# An antibody Fv against a YkuS family protein

## The target surface

The surface we are looking at belongs to a YkuS family protein from Sulfobacillus. An exposed strand edge runs through its middle, with loops and hydrophobic side chains on one side and an arginine-bearing helix on the other. Our antibody Fv lays CDR-H3 along that edge, while its other heavy-chain loops cover the target's loops and its light chain reaches toward the helix.

Target sequence: MTPKTIAVEDQLSPFEKALVDAGFRVIPLTEEALSQAQAIVVQGTDIHFLGMEDPMTLAPVINADGRTPADVVHEVERRLLRE

Starting antibody: VH: QVQLVQSGAEVKKPGSSVKVSCKASGGSLGLYIVGWVRQAPGQGLEWVGSVLASFGMVNYARKFQGRVTITADKSSNIAYMELTSLRFEDTAVYYCARGLDDFYIFGGVVIVIGLDVWGQGTTVTVSS VL: QSALTQPPSASGSPGQSVTISCTGTYNDAGFINFVSWYQQHAGKVPKLMIFEVDERPSGVPDRFSGSKSGNTASLTVSGLQAEDEADYYCSSALSPDNPLVFGGGTKLTVL

The two are predicted to dock like this:
């Protein structure tokens, strides 16, 4: 099975490492990443998504500000790996 | 911790415009959806539109398209809703509300999963 | 005539359970997963009680619960108390063109 791909605003942060440890593929949040990512983790940088995603794809956006890496992993799993 | 404080009540004539402000304290607006919801006397809640300033996204309910402008100023932490060409039926309490930490996007559209912090409301009365 | 249909009223006695329904026509079956519930006491601002069908914000007692079946989401208030008397609104996305809609509201009376 292909692991779910998470685009992360700060790919060298503890959040990136926690997501990799949980079994996710982590990529940097770039214009090209939005076509590959099933979820997006952000911390506070201005990011414009208009016209960059497949309009038929729902993507959760998780705000890492004020959260632990474990909390963010939990929210990603809850929204992507629901039974 | 986060509080939303709205501008004061307004009495307006038909055909005029109103601009309501919503100032956040105890947290930033930039990565949060700010939704505008109105409630006419004795009626239910009605979504007007939403802004997500850090993503440059704004969405309006179809009913208000062309008459409403929603903006946010990240540096002052204030969101605005301006409604033009006012009619008697625009008489309502207008709320701003901040979304949860997380949301969904679908193309250029923001999907709100909940509005958990509400402003006190701004009464707009449209009368002759 | 909201696209989310709620009964206009519901009632129960203290200690009983009451369920309020919210039925929508969803463009994508997964959009029911965006259902939220709000409580509004007379003269007060709305309060988020449930989001994403069955999640409770911090501070909301667990006697408030949510569920779904088909195109219908439900709010259940168990152990009904006098302070639960209020108006209750559901909300959800129905389509990308209709990303937030409120139901017409249900007036809950505690007998």
């Amino acid at each position: 099975m292909t692991p779910k791909t998470i685009a992360v605003e700060d790919q060298l942060s503890p959040f990136e490492k926690a997501l990799v440890d949980a079994g996710f593929r982590v990529i940097p949040l770039t214009e090209e990443a939005l076509s590959q990512a099933q979820a997006i983790v952000v911390q506070g940088t201005d990011i414009h998504f208009l016209g960059m995603e497949d309009p038929m794809t729902l993507a959760p956006v998780i705000n890492a500000d004020g959260r632990t890496p474990a909390d963010v992993v939990h929210e990603v799993e809850r929204r992507l790996l629901r039974e | 911790q986060v509080q939303l404080v709205q501008s004061g009540a307004e009495v307006k004539k038909p055909g005029s415009s109103v601009k309501v402000s919503c100032k956040a304290s105890g947290g930033s607006l930039g990565l949060y959806i700010v939704g505008w919801v109105r409630q006419a006397p004795g009626q239910g809640l009605e979504w007007v539109g939403s802004v997500l300033a850090s993503f440059g996204m704004v969405n309006y309910a179809r009913k208000f398209q062309g008459r409403v402008t929603i903006t946010a100023d990240k540096s002052s932490n204030i969101a605005y809703m301006e409604l033009t060409s006012l009619r008697f039926e625009d008489t309502a309490v207008y709320y701003c509300a901040r979304g949860l930490d997380d949301f969904y996007i679908f193309g250029g559209v923001v999907i709100v999963i909940g509005l958990d912090v509400w402003g006190q409301g701004t009464t707009v009365t449209v009368s002759s | 005539q909201s696209a989310l249909t709620q009964p206009p009223s519901a009632s129960g006695s203290p200690g009983q359970s009451v369920t309020i329904s919210c039925t929508g026509t969803y463009n994508d079956a997964g959009f029911i997963n965006f259902v939220s519930w709000y409580q509004q006491h007379a003269g007060k601002v709305p309060k988020l009680m449930i989001f994403e069908v069955d999640e409770r914000p911090s501070g909301v007692p667990d006697r408030f619960s949510g569920s779904k079946s088909g195109n219908t989401a439900s709010l259940t208030v168990s152990g009904l108390q006098a302070e639960d008397e209020a108006d209750y609104y559901c909300s959800s996305a129905l389509s990308p063109d209709n990303p937030l809609v409120f139901g017409g509201g249900t007036k809950l009376t505690v007998l």

Every structure and binding outcome here is a model's prediction, and nothing is measured. Numbering is sequential along each chain, with no antibody scheme applied. We compare each mutant with the working design, the best one so far.

## The light-chain rim and CDR-H3

We begin with light-chain I32R in CDR-L1, where the isoleucine has no lasting contact with the target. Predicted binding is essentially unchanged. The arginine finds no partner either, which probably explains the indifference, and we keep isoleucine.

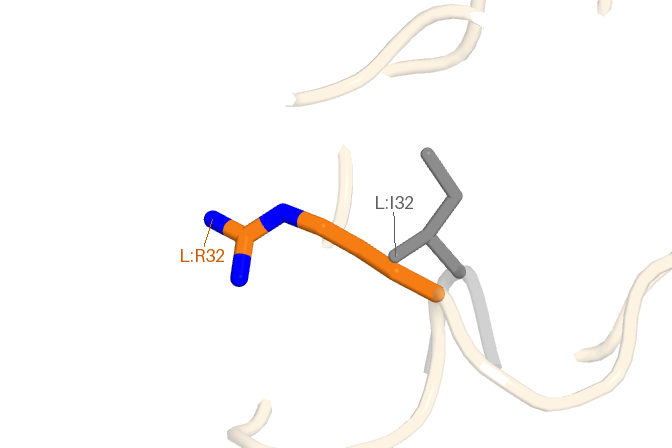
Light-chain I32R, with the old side chain gray and the new one orange; target residues, blue in close-ups, are too distant to appear here. Only one of the repeated predictions is pictured each time, with dashes for its possible hydrogen bonds; only those that persist from model to model count as bonds in the text.

Now take heavy-chain F103L. This CDR-H3 phenylalanine rests against target V61, and their backbones share a hydrogen bond. The mutant is inferior by the score. The model cannot place it reliably, so we can only infer that leucine covers the strand less well than a flat ring.

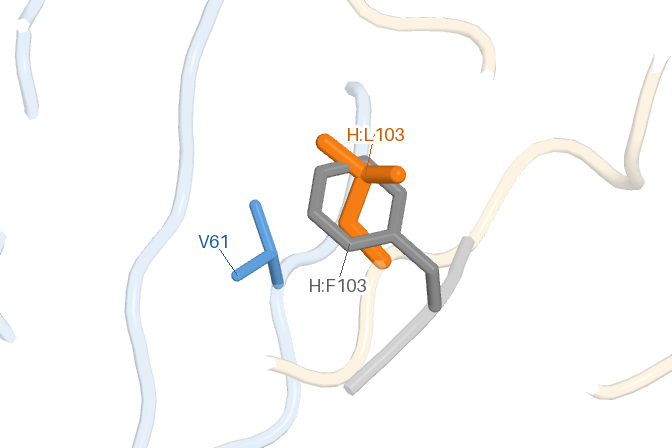
Heavy-chain F103L, overlaid on the earlier design's pose, beside target V61.

Further along the loop, heavy-chain F106K replaces a ring lying against target M56, T57 and L58. The score is about level, so the working design stands. Lysine keeps only the L58 contact, suggesting that the ring's broader packing adds little.

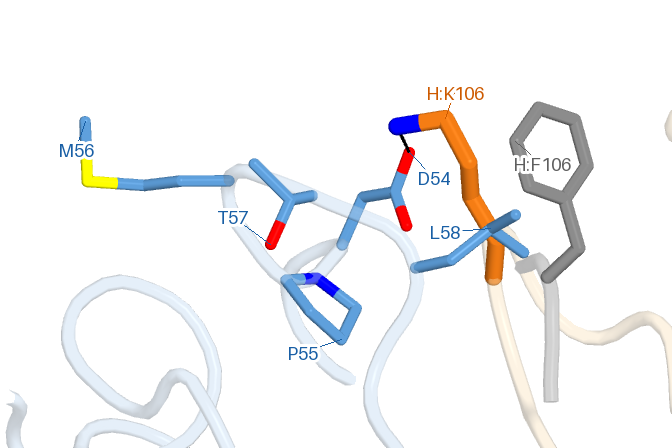
Heavy-chain F106K with the target stretch from D54 to L58.

What about heavy-chain D102A? The aspartate forms salt bridges with target R67 and R79, hydrogen-bonds to the N63 backbone and touches I62, though it also sits near the target's negative E75. This substitution is predicted to impair binding. No dependable pose emerges, but losing those polar interactions plausibly costs more than relieving the repulsion gains.

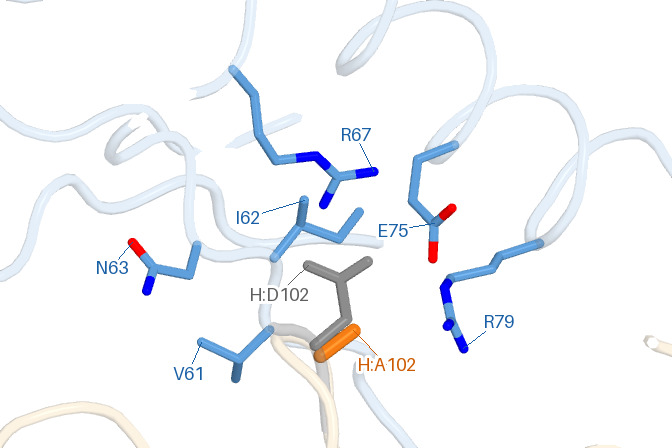
Heavy-chain D102A among target I62, N63, R67, E75 and R79.

Heavy-chain Y104R changes a tyrosine nestled against target L58, A59, P60 and R79. By the score, the mutant is far inferior. Its placement is uncertain; presumably a flexible, positive side chain is a poor match for a largely nonpolar patch bordered by arginine.

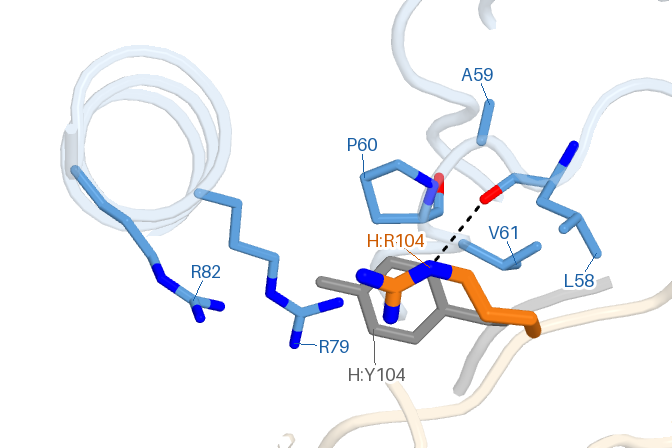
Heavy-chain Y104R with target L58, A59, P60, R79 and R82.

We return to the ring on target V61 with heavy-chain F103D. The prediction is a severe impairment of binding, with no trustworthy pose. Aspartate would put a charge against a hydrophobic valine, which may be why it costs more than leucine does.

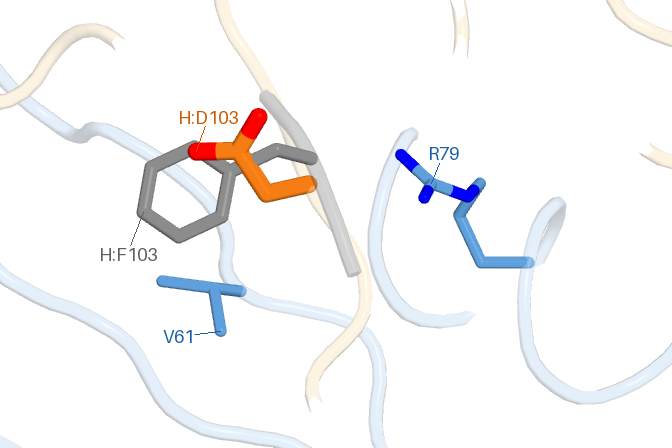
Heavy-chain F103D near target V61 and R79.

Heavy-chain Y104L offers a branched hydrocarbon to the tyrosine's patch, target L58 through P60 and R79. It is far inferior by the score, and the model settles on no clear arrangement. Hydrophobicity alone seems insufficient here; the reach and flat face of a ring probably matter.

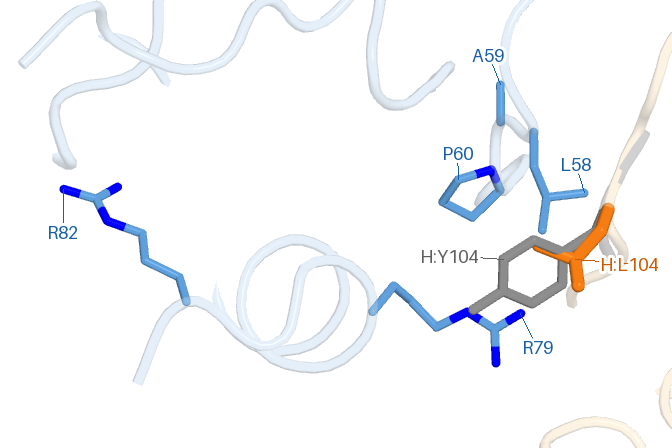
Heavy-chain Y104L facing target L58, A59, P60 and R79.

With heavy-chain F106S, serine replaces the ring on target M56, T57 and L58. This is predicted to improve binding, and the mutant becomes the working design. Serine still touches L58 and hydrogen-bonds to the T57 backbone. A short polar group may suit this exposed backbone better than phenylalanine or the long lysine does.

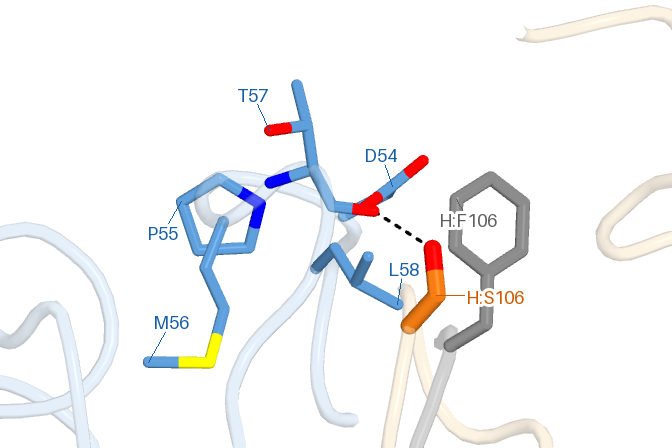
Heavy-chain F106S alongside target D54 through L58.

## Around target R82 and the strand edge

Light-chain V53F, in CDR-L2, enlarges a valine that only grazes target R82. Binding is predicted to be strongly impaired. There is no reliable pose to inspect, and so faint an original contact does not explain the loss, although the ring might crowd neighbouring loops.

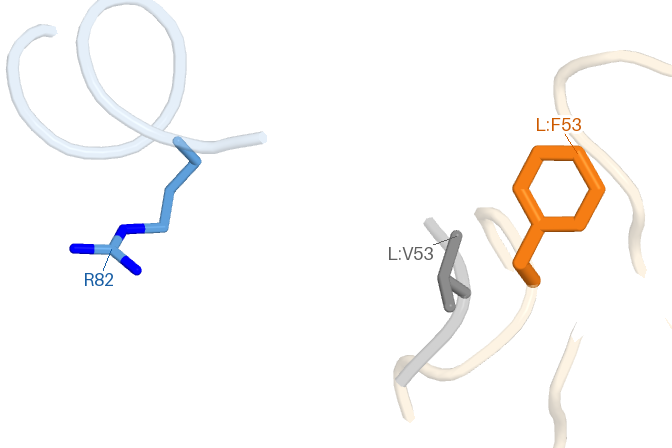
Light-chain V53F beside target R82.

The next mutant pairs heavy-chain I105L with heavy-chain V112P. In the working design, the isoleucine touches target M52 and V61 and makes a backbone hydrogen bond with A59, while the valine has no stable target contact. The pair is superior by the score, and both substitutions carry forward. Leucine retains the A59 and V61 contacts, and proline gains none, so the contacts leave the gain unexplained. Proline might stiffen CDR-H3, but this mutant cannot assign the credit.

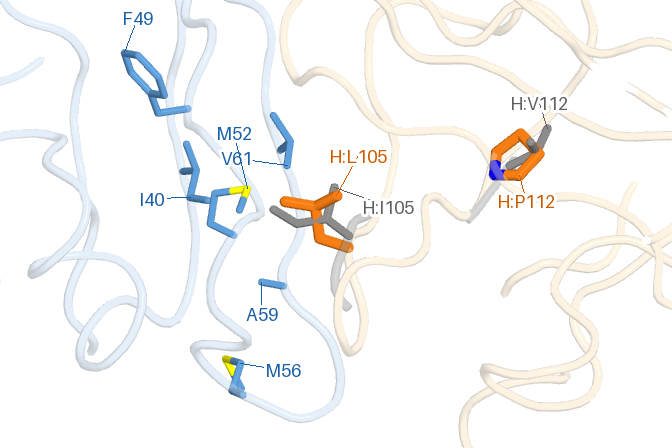
Heavy-chain I105L and V112P, with target I40, F49, M52, M56, A59 and V61.

Back in CDR-L1, light-chain N33Q lengthens an asparagine that now leans on target R82. The result is far inferior by the score. Glutamine merely brushes target L58, and the salt bridge from light-chain E52 to target R82 disappears. Heavy-chain Y104 and L105 also lose their packing against target A59 and V61, respectively. One extra methylene apparently disturbs the seating of both chains.

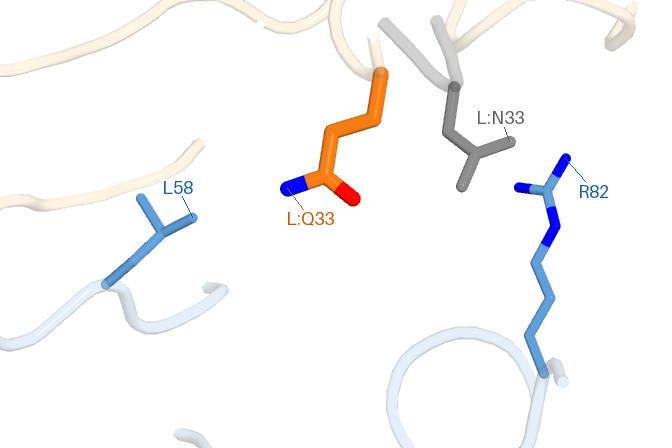
Light-chain N33Q with target L58 and R82.

Light-chain N33R puts a positive charge at that same contact with target R82. It is predicted to impair binding greatly. The new arginine lies against target L58 instead, heavy-chain Y104 loses target A59 and R79, and heavy-chain L105 loses target V61. Repulsion may contribute, but since neutral glutamine also fares badly, excess length is the likelier shared cause.

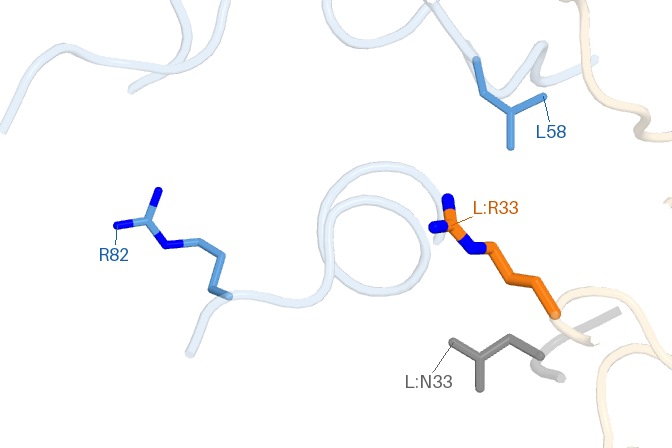
Light-chain N33R with target L58 and R82.

## The heavy chain over the target's strands and loops

Consider heavy-chain D102N together with heavy-chain S106H. The aspartate pairs with target R67 and R79, and the serine bonds to the target's T57 backbone. This mutant is far inferior by the score and cannot be positioned with confidence. Losing the negative charge would fit the earlier alanine result, but histidine may also disrupt the serine's site, and we cannot separate the two.

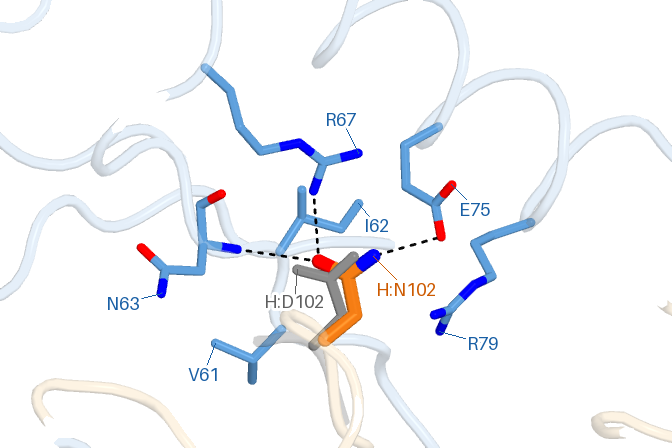
Heavy-chain D102N among target I62, N63, R67, E75 and R79.

Over in CDR-H1, heavy-chain L31D replaces a leucine covering target V42, Q43 and G44. The model predicts sharply impaired binding. Aspartate only skims target G44 and T45, and salt bridges vanish between heavy-chain D101 and target R67 and between light-chain E52 and target R82. The leucine's nonpolar packing probably steadies this end of the interface.

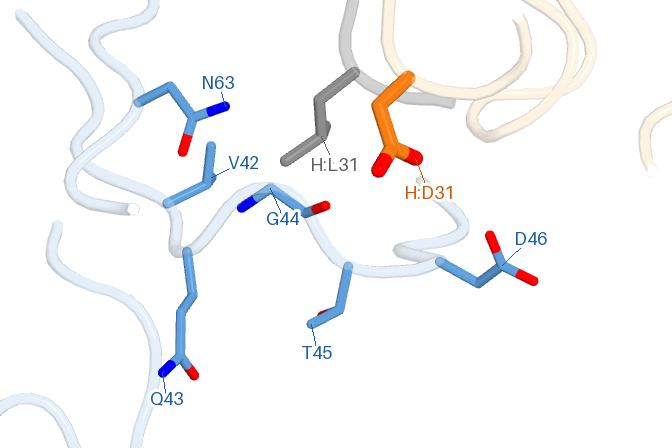
Heavy-chain L31D near target V42 through D46 and N63.

Heavy-chain Y104F removes just the hydroxyl from the ring on target L58, A59, P60 and R79. Predicted binding stays about the same, and we retain tyrosine. Phenylalanine preserves all that packing, although heavy-chain D101 loses its salt bridge to target R67. Set beside arginine and leucine, this points to the aromatic ring as the important feature.

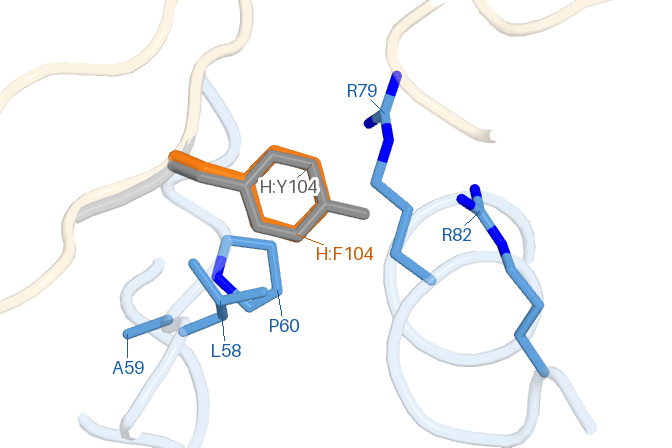
Heavy-chain Y104F against target L58, A59, P60 and R79.

Next door, heavy-chain F103W enlarges the ring on target V61. The mutant is comparable by the score, so phenylalanine stays. Tryptophan keeps the packing and the backbone bond. Elsewhere, heavy-chain L31 gains contact with target N63, while heavy-chain K74 and L105 lose target D46 and V61, respectively. The site appears to accept either aromatic, with no net reward for size.

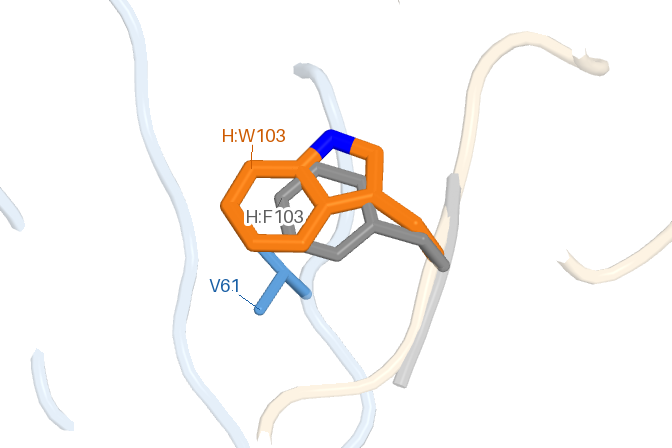
Heavy-chain F103W beside target V61.

Heavy-chain D101Q exchanges an aspartate, salt-bridged to target R67, for a longer, neutral amide. It is superior by the score and joins the working design. Glutamine hydrogen-bonds to the backbone of target N63 and D65 and lies against N63 and R67. Its reach, and its ability to both donate and accept hydrogen bonds, likely outweigh the lost charge pair.

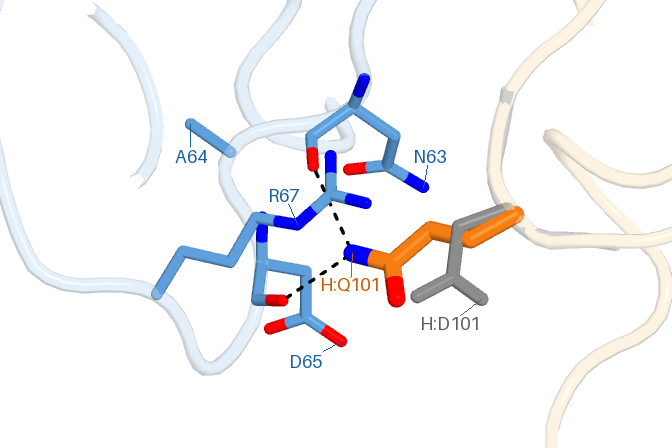
Heavy-chain D101Q with target N63, A64, D65 and R67.

Heavy-chain Q101D with heavy-chain L105I restores two starting residues, replacing the glutamine bonded to target N63 and D65 and the leucine on target A59 and V61. Together they are predicted to impair binding severely, and neither is kept. Aspartate trades the backbone bonds for its old salt bridge to target R67, while isoleucine makes the same contacts as leucine. The drop exceeds the gain from glutamine alone, hinting that leucine also helps, in a way the contacts do not reveal.

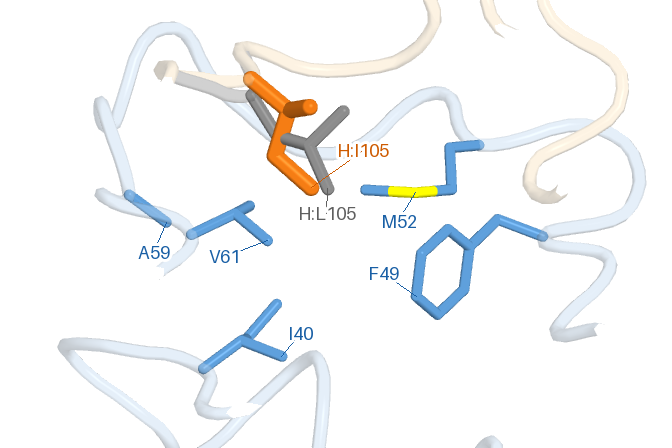
Heavy-chain L105I with target I40, F49, M52, A59 and V61.

## The whole interface

The best design carries heavy-chain D101Q, I105L, F106S and V112P, with the light chain unchanged. It is far superior to the start by the score, and its interface is predicted with confidence.

Final antibody: VH: QVQLVQSGAEVKKPGSSVKVSCKASGGSLGLYIVGWVRQAPGQGLEWVGSVLASFGMVNYARKFQGRVTITADKSSNIAYMELTSLRFEDTAVYYCARGLQDFYLSGGVVIPIGLDVWGQGTTVTVSS VL: QSALTQPPSASGSPGQSVTISCTGTYNDAGFINFVSWYQQHAGKVPKLMIFEVDERPSGVPDRFSGSKSGNTASLTVSGLQAEDEADYYCSSALSPDNPLVFGGGTKLTVL

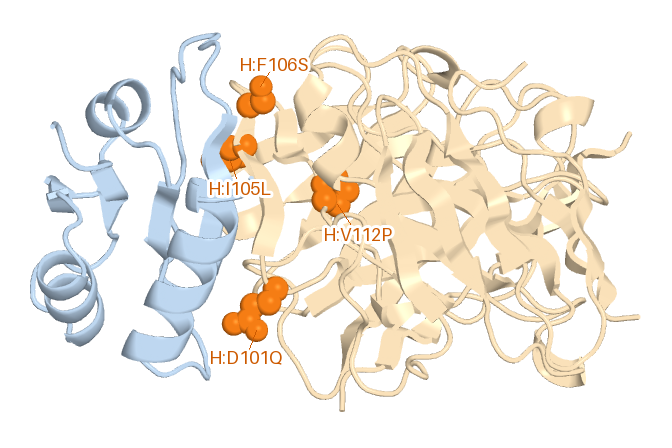
The final complex, with the target pale blue, the antibody pale orange and side chains that differ from the start as orange spheres.

So what does this target want? The predictions favor a CDR-H3 whose backbone pairs with target A59 and V61, with aromatic rings at heavy-chain 103 and 104 and an aspartate at heavy-chain 102 between target R67 and R79. Around that core they favor glutamine at heavy-chain 101 and a small polar serine at 106, although the serine's contact does not persist in the final model. Heavy-chain L105 and P112 are favored as a pair.

At the edges, the predictions favor keeping hydrophobic heavy-chain L31 and compact light-chain N33 and V53. Light-chain E52 and E55 meet the helix's arginines, and heavy-chain S54, F55, M57 and K74 hold the target's loops, though no mutant tests them. The changes to avoid, by these predictions, are charged or aliphatic replacements for the central rings, loss of the central aspartate, an acid at heavy-chain 31, and extra bulk beside target R82.